Mutations at the interface between a minibinder and an NlpC/P60 domain

A tryptophan carried on a loop is the most distinctive residue of the site studied here, on an NlpC/P60 domain-containing protein from Actinomycetes. The binder is a minibinder of 73 residues. All structures are computed models of the complex, and all binding outcomes are predictions rather than measurements.

Target sequence: METAIARAQSQVGIPYAWGGGNAFGPTAGVRDGASADIFGDFRKVGFDCSGLVQYAFSGAGIQLPQYTGHQYLRGEHVAPQDMQRGDLIFYGPGGSAHVAIYLGDGMMVEAPTSGGVVQETPVRWEGMSEHVVRLI

Starting binder sequence: QSLEEKKKKFYHFMEAAYHGGARIENYSDEDIKLMYEYLKYILDNDKIFSKYSKDTKQLLKIFFKSFEERLNQ

Here is the predicted structure of the unmutated complex.
């Protein structure tokens, strides 16, 4: 558990890159034909939201798919009011909009969006999906 | 609007969702309608729908409900 969180926190400051990141670390972003291209994500080495989660949890021996929707369906589904340190917080229907890692005390670590960096920030409640995911 | 145009719009949403970047509030009502119509076509066509994995089938149903709710606002 703490290994996954430590791996995510070790990446604070690494650029967000659309399509970036995997189990082994940050990677080059890819073109999206839209706003990520405008921010130059394909020229950055970094993480998108789900790539950071893959990286974090691979260090704890948990292999996750890159697709946030598949991450959303994994593990134990817990009501957001019962979230605990290490749970995955999702946004949008089926986690389609975003994923972050809960740190406890109302804080999360995320790769937020193009133009940003991996950051620790207060949990955003607006748009949160119906459950968090506990992978242990 | 042709089936191909509806398909193109829906797969643009699916690609964004794959990367955790699909925000329904950023789509116009017309775009949501096109995506909804293609997704309804998928869900009503067993030859197409049966080919998806179990997980993908669940997510397609979640998206369908969300698009429908948006259009009924």
């Amino acid at each position: 558990m703490e290994t996954a969180i430590a791996r995510a926190q070790s990446q604070v400051g690494i650029p967000y890159a659309w399509g970036g990141g995997n189990a082994f670390g940050p990677t080059a972003g890819v073109r999206d034909g839209a706003s990520a291209d405008i921010f130059g994500d394909f020229r950055k080495v970094g993480f998108d939201c789900s790539g950071l989660v893959q990286y974090a949890f691979s260090g704890a021996g948990i292999q996750l798919p890159q697709y946030t929707g598949h991450q959303y369906l994994r593990g134990e589904h817990v009501a957001p009011q019962d979230m605990q340190r290490g749970d995955l917080i999702f946004y949008g229907p089926g986690g389609s909009a975003h994923v972050a890692i809960y740190l406890g005390d109302g804080m999360m670590v995320e790769a937020p969006t193009s133009g940003g960096v991996v950051q620790e920030t207060p949990v955003r409640w607006e748009g949160m999906s119906e459950h968090v995911v506990r992978l242990i | 609007q042709s089936l191909e145009e509806k398909k193109k719009k829906f797969y643009h949403f699916m690609e964004a969702a794959y990367h955790g970047g699909a925000r329904i509030e950023n789509y116009s009502d017309e775009d949501i309608k096109l995506m909804y119509e293609y997704l309804k076509y998928i869900l009503d066509n067993d030859k197409i729908f049966s080919k998806y994995s179990k997980d993908t089938k669940q997510l397609l149903k979640i998206f369908f409900k969300s698009f429908e709710e948006r259009l009924n606002q």

Initially, the binder's first helix and the loop after it lie against target Trp18, Tyr67, Thr68 and Ser96, while its fourth helix meets target Leu73, Arg74 and Pro93. Each design mutates the current lead, at first the starting binder, and replaces it only if predicted to bind better.

(1) The Asp55→Glu variant is predicted to bind worse. In the fourth helix, Asp55 rests on target Leu73 and forms a salt bridge with target Arg74. Glutamate keeps the charge, yet the variant cannot be placed reliably, and the contacts do not reveal why.

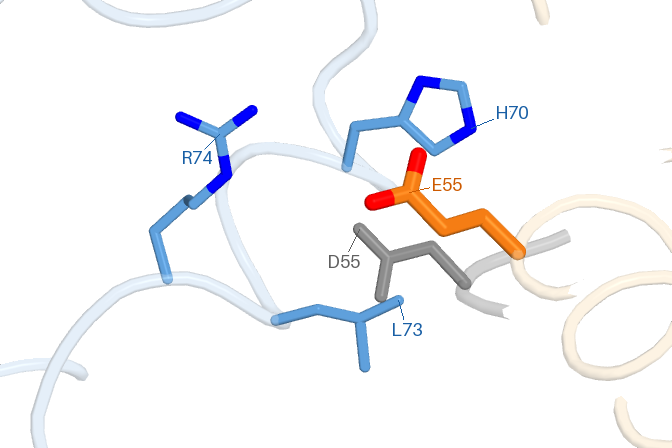
Asp55→Glu near target His70, Leu73 and Arg74, with the old side chain gray, the new one orange and target residues blue. Each close-up shows one of several predicted models, with close polar atoms joined by dashes; the text counts only contacts that most of the models share.

(2) His19→Pro/Asp55→Thr is unfavorable for predicted binding. His19, in the first helix, lies against target Trp18. Proline may disturb that helix, and threonine cannot make the salt bridge to target Arg74. Either could account for the uncertain pose that results.

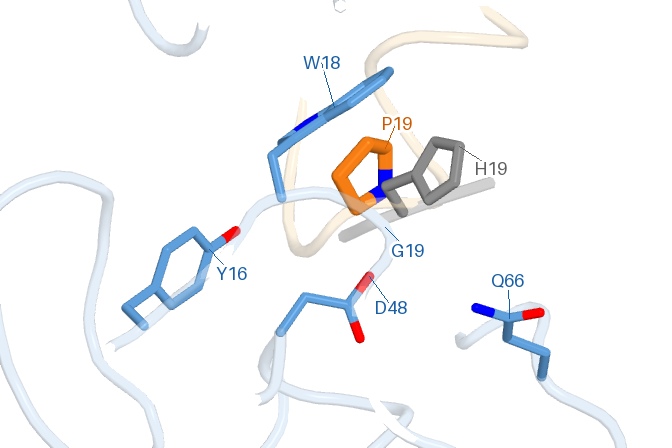
His19→Pro, laid onto the earlier pose, near target Trp18, Gly19 and Asp48.

(3) Should the binder carry Glu15→Phe/His19→Val/Leu59→Tyr, its affinity is expected to fall. Glu15 has no stable partner, but His19 touches target Trp18, and Leu59, in the fourth helix, fits against target Tyr67, Gly69 and Leu73. No dependable complex emerges, and the three effects cannot be separated.

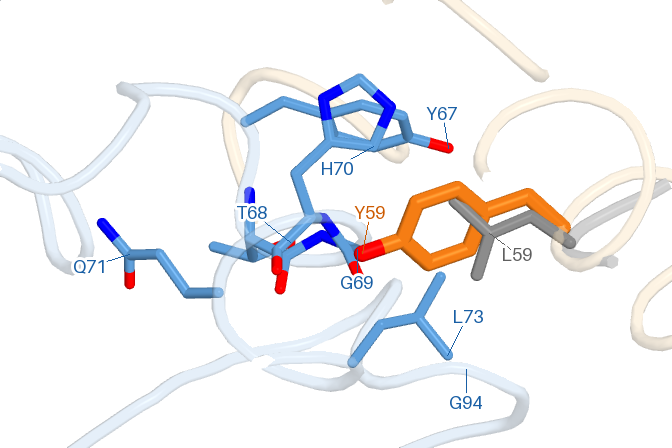
Leu59→Tyr, laid onto the earlier pose, near target Tyr67, Gly69 and Leu73.

(4) For the Gly20→Leu/Arg23→Leu/Ile24→Leu variant, computed affinity declines. Of these loop residues, Gly20 and Arg23 only graze the target around its Ala97 and His98, and Ile24 makes no lasting contact. The variant's placement is unresolved, perhaps because leucine needs room that glycine does not.

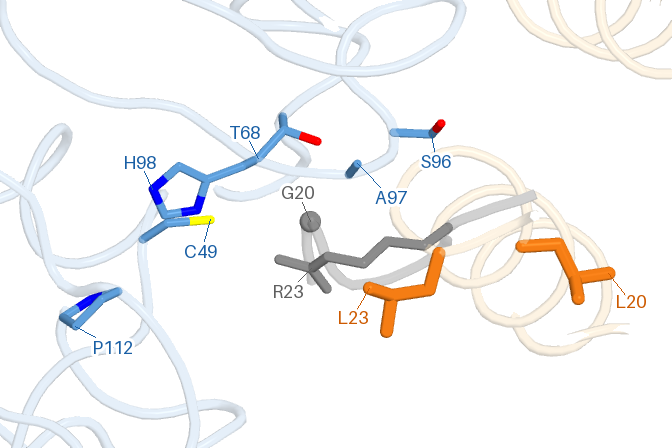
Gly20→Leu and Arg23→Leu, laid onto the earlier pose, near target Cys49, Ala97 and His98.

(5) Tyr18→Ser/Gly20→Gln/Arg23→Met amounts to a downgrade in predicted binding, again without a reliable pose. Serine removes the first-helix ring that leans on target Tyr67, and position 20 once more acquires a side chain. Both are plausible costs, though neither is tested alone.

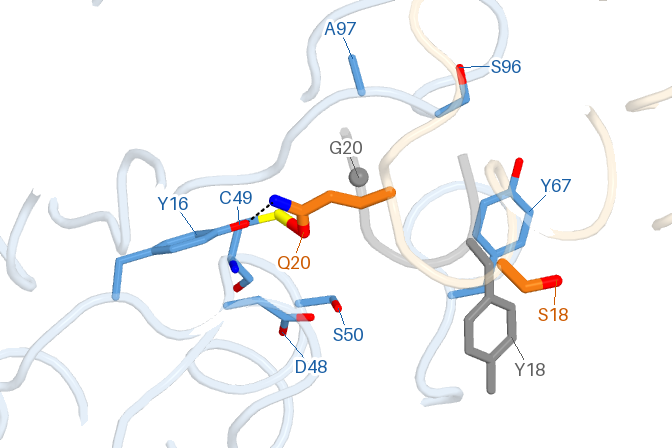
Tyr18→Ser and Gly20→Gln near target Asp48, Cys49, Tyr67 and Ser96.

(6) The verdict on Ala16→Lys is improved predicted binding, and this design becomes the current lead. The first-helix alanine scarcely reaches target Ser96, whereas the long, positive lysine forms a salt bridge with target Asp32, a likely source of the gain. Binder Arg23 also settles against target Ala97.

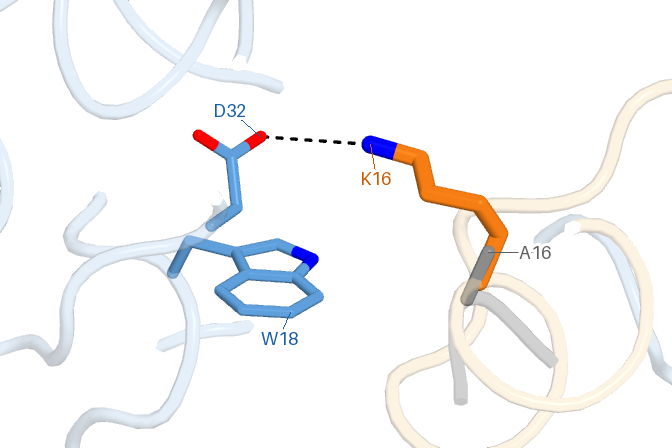
Ala16→Lys near target Trp18 and Asp32.

(7) The Gln58→Tyr variant is predicted to bind far worse. Gln58, in the fourth helix, lies on target Leu73, but the tyrosine variant finds no convincing pose. A rigid aromatic ring may be too bulky here.

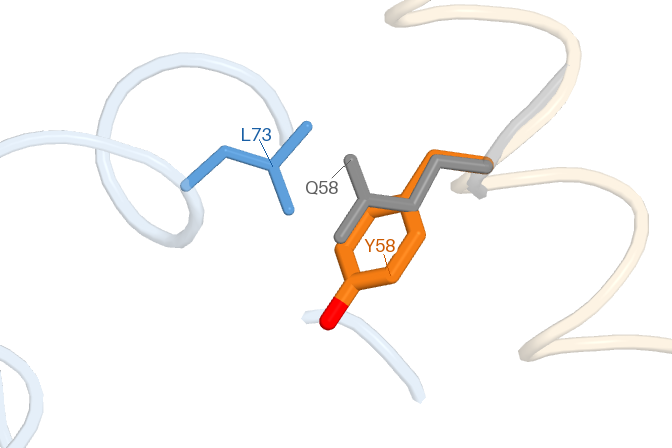
Gln58→Tyr, laid onto the earlier pose, beside target Leu73.

(8) Ala17→Leu is strongly unfavorable in the prediction. Ala17, in the first helix, sits against target Ser96. With leucine the complex becomes uncertain, suggesting space for little more than a methyl group.

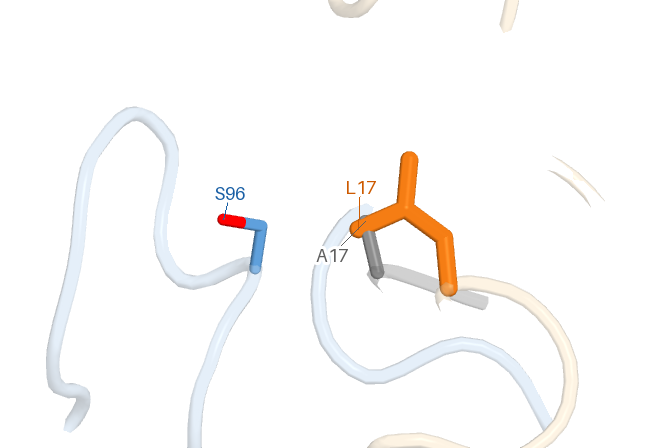
Ala17→Leu beside target Ser96.

(9) With Ala17→Phe/Ile24→Phe, affinity is expected to fall sharply. Ala17 touches target Ser96, and Ile24 now touches target Pro93. Aromatic replacements leave no trustworthy pose, consistent with crowding at position 17, although position 24 may contribute.

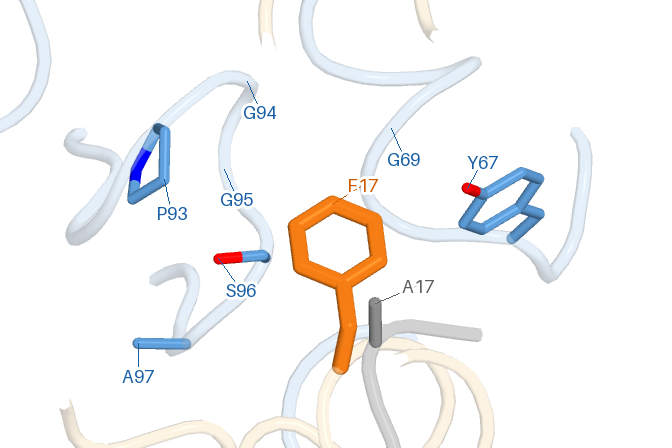
Ala17→Phe, laid onto the earlier pose, near target Tyr67, Pro93 and Ser96.

(10) For the Asp55→Asn variant, computed affinity declines steeply and the pose is unsettled. In the current lead, Asp55 lies against target His70 and Leu73. Asparagine is similar in shape but neutral, so negative charge near target Arg74 may matter even though this lead shows no salt bridge there.

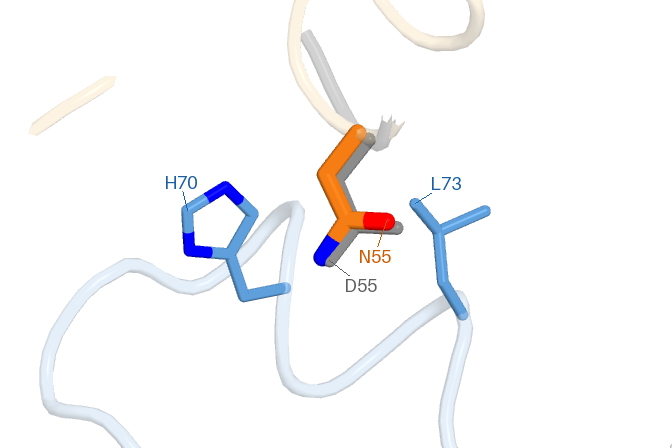
Asp55→Asn, laid onto the earlier pose, near target His70 and Leu73.

(11) Phe63→Tyr is an upgrade to predicted binding and is carried forward. The fourth-helix ring keeps its contact with target Pro93 and, now bearing a hydroxyl, hydrogen-bonds to target Tyr67. Binder Ala22 gains a backbone hydrogen bond with target Ala97. An aromatic ring with a polar group appears to suit this position.

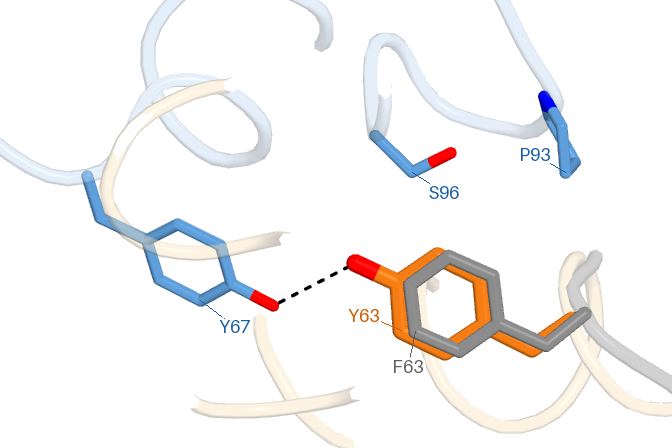
Phe63→Tyr near target Tyr67, Pro93 and Ser96.

(12) The prediction for Glu15→Arg/Gln58→Leu is improved binding, making this the current lead. In the first helix, Glu15 only brushes target Trp18, whereas arginine lies against it and hydrogen-bonds to the backbone of target Arg31. Leu58 keeps the contact with target Leu73, now through a nonpolar side chain. Binder Lys16 regains its salt bridge to target Asp32, while Asp55 loses one to target Arg74. Either mutation could supply the benefit.

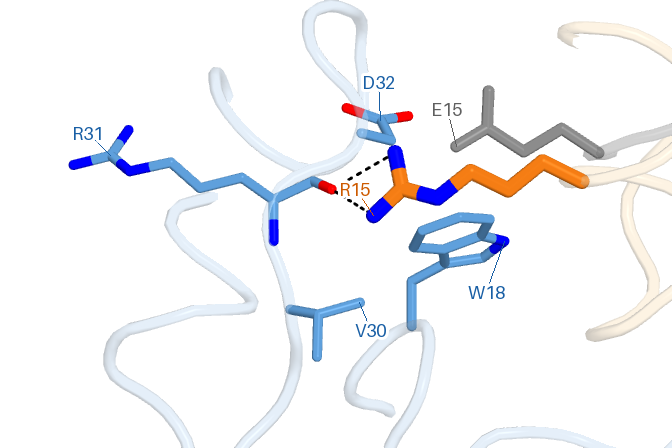
Glu15→Arg near target Trp18, Arg31 and Asp32.

(13) The Gly21→Ser/Thr56→Asp/Tyr63→Trp variant is predicted to bind better and takes over as the current lead. In the loop, Ser21 adds a hydrogen bond to target Trp18 and keeps glycine's backbone bond to target Ser96, though not that to Ala97. Asp56, like threonine, hydrogen-bonds to target His70. Trp63 stays on target Pro93 and bonds to its backbone instead of to target Tyr67. The salt bridge from binder Asp55 returns, and the credit cannot be divided.

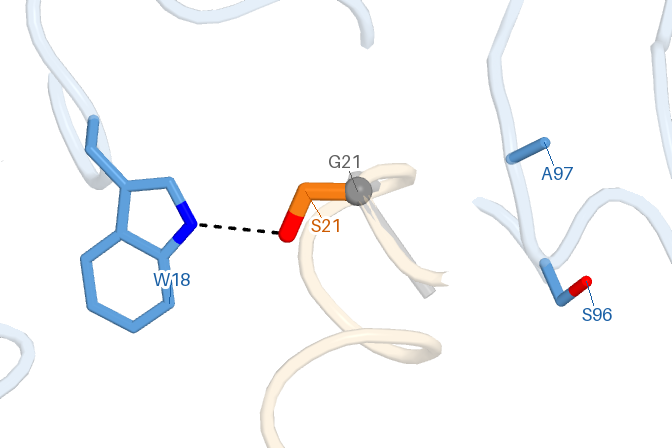
Gly21→Ser near target Trp18, Ser96 and Ala97.

(14) His19→Arg/Asp55→Thr/Leu59→Phe is unfavorable for predicted binding. Histidine touches target Trp18 and hydrogen-bonds to target Asp48; arginine makes the latter a salt bridge and adds bonds to target Gln66 and the backbone of target Gly20. Phe59 retains leucine's partners. Thr55, however, gives up the salt bridge to target Arg74, and binder Ala22 and Asp56 lose hydrogen bonds to target Ser96 and His70, respectively. These losses may outweigh arginine's additions.

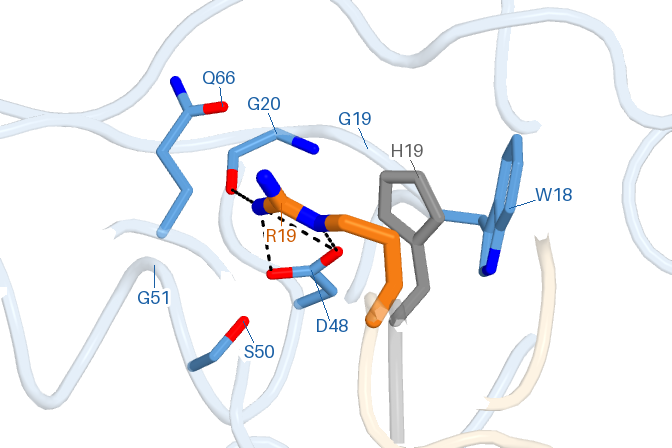
His19→Arg near target Trp18, Asp48 and Gln66.

(15) Should the binder carry Leu59→Trp, its affinity is expected to fall greatly. Leucine fits against target Gly69, Leu73 and Gly94. Tryptophan hydrogen-bonds to the backbone of target Gly94 but leaves Leu73, while binder Ala22 and Ile24 lose contacts with target Ser96 and Pro93. The large ring probably displaces the binder's loop.

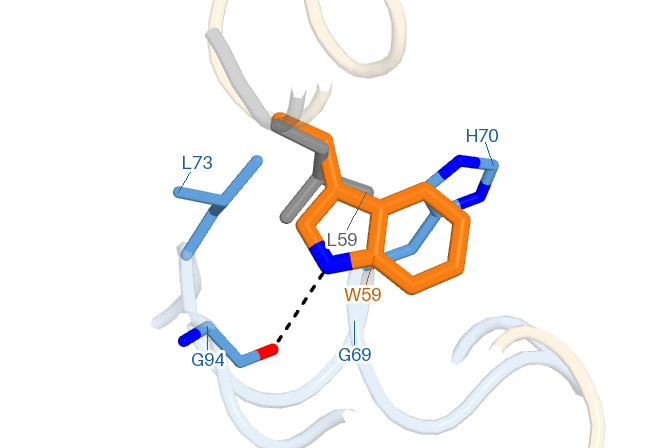
Leu59→Trp near target Gly69, Leu73 and Gly94.

(16) For the Leu58→Ile variant, computed affinity holds roughly steady, and the lead keeps leucine. Both isomers rest on target Leu73, which seems indifferent to their branching.

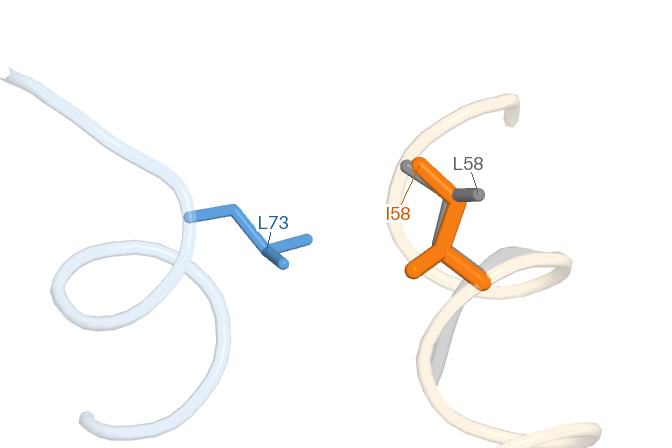
Leu58→Ile beside target Leu73.

(17) Asp55→Glu is here about neutral for predicted binding, so aspartate stays. Glutamate preserves the contacts with target His70 and Leu73 and the salt bridge to Arg74. The same mutation fared worse in design 1, so tolerance of the longer side chain appears to depend on the surrounding interface.

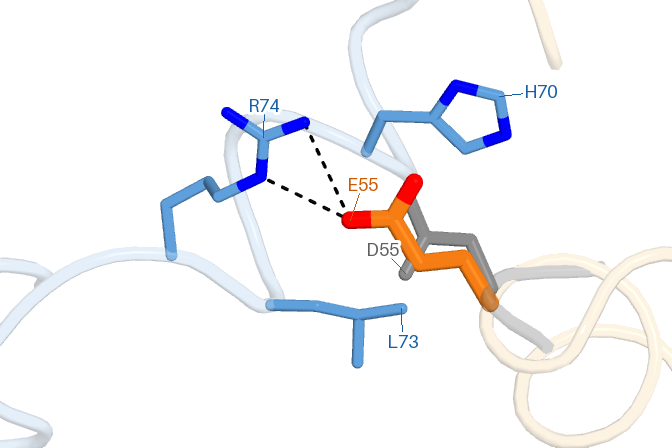
Asp55→Glu near target His70, Leu73 and Arg74.

(18) The verdict on Arg15→Tyr/Ile42→Leu is reduced predicted binding. Tyrosine still lies on target Trp18 but lacks arginine's hydrogen bond to the backbone of target Arg31, and binder His19 loses its bond to target Asp48. Position 42, in the second helix, has no steady target contact, so position 15 is the likelier cause.

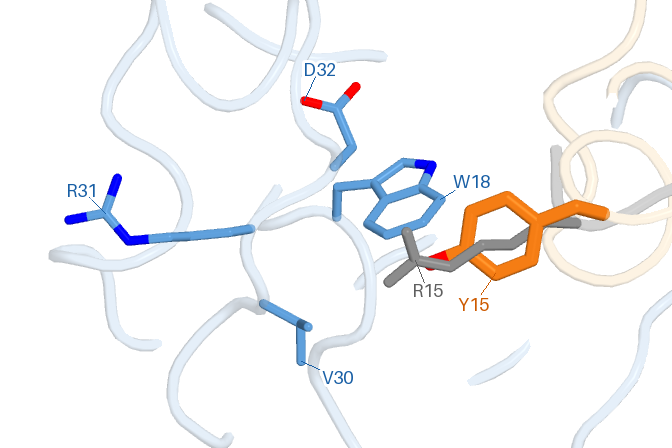
Arg15→Tyr near target Trp18, Arg31 and Asp32.

(19) The Ala17→Val variant is predicted to bind worse. Valine adds target Tyr67 to alanine's contact with target Ser96, but binder Ala22 loses a hydrogen bond to Ser96, and Asp55 parts from target His70. Even modest enlargement seems to shift the interface.

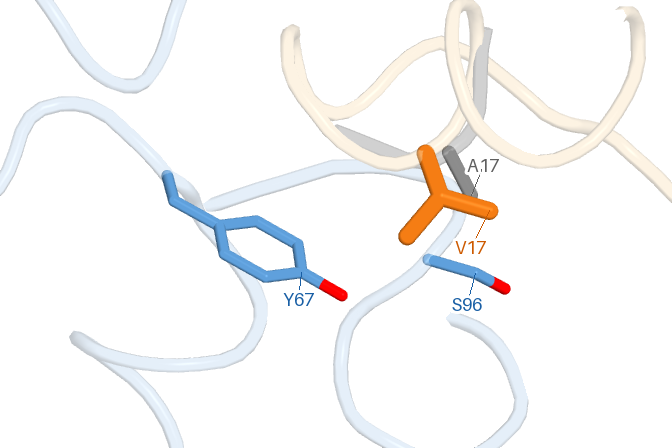
Ala17→Val near target Tyr67 and Ser96.

Design 13 is the best overall, with a confidently modeled interface and far better predicted binding than the start. It carries Glu15→Arg/Ala16→Lys/Gly21→Ser/Thr56→Asp/Gln58→Leu/Phe63→Trp.

Final binder sequence: QSLEEKKKKFYHFMRKAYHGSARIENYSDEDIKLMYEYLKYILDNDKIFSKYSKDDKLLLKIWFKSFEERLNQ

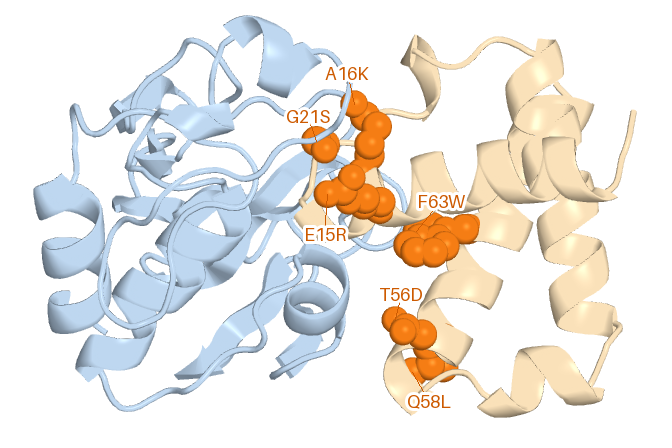
The final complex, with the target pale blue, the binder pale orange and side chains that differ from the start as orange spheres.

Around target Trp18, the predictions favor binder side chains that offer hydrogen bonds: Arg15, His19 and Ser21. Lys16 also helps, although its salt bridge to target Asp32 is absent from the final model. Near target Tyr67, Thr68 and Ser96, they favor keeping binder Tyr18, the small Ala17 and Gly20, and the loop's backbone hydrogen bonds.

Along the fourth helix, they favor an acidic residue at 55 facing target Arg74, a hydrogen-bonding partner at 56 for target His70, leucine or isoleucine at 58 and leucine at 59 against target Leu73, and a hydrogen-bonding aromatic at 63 on target Pro93. They disfavor enlarging position 17, neutralizing 55 and placing aromatic rings at 58 or 59. In these models, added contacts tend not to compensate for loosening the hold of binder Ala22 on target Ser96.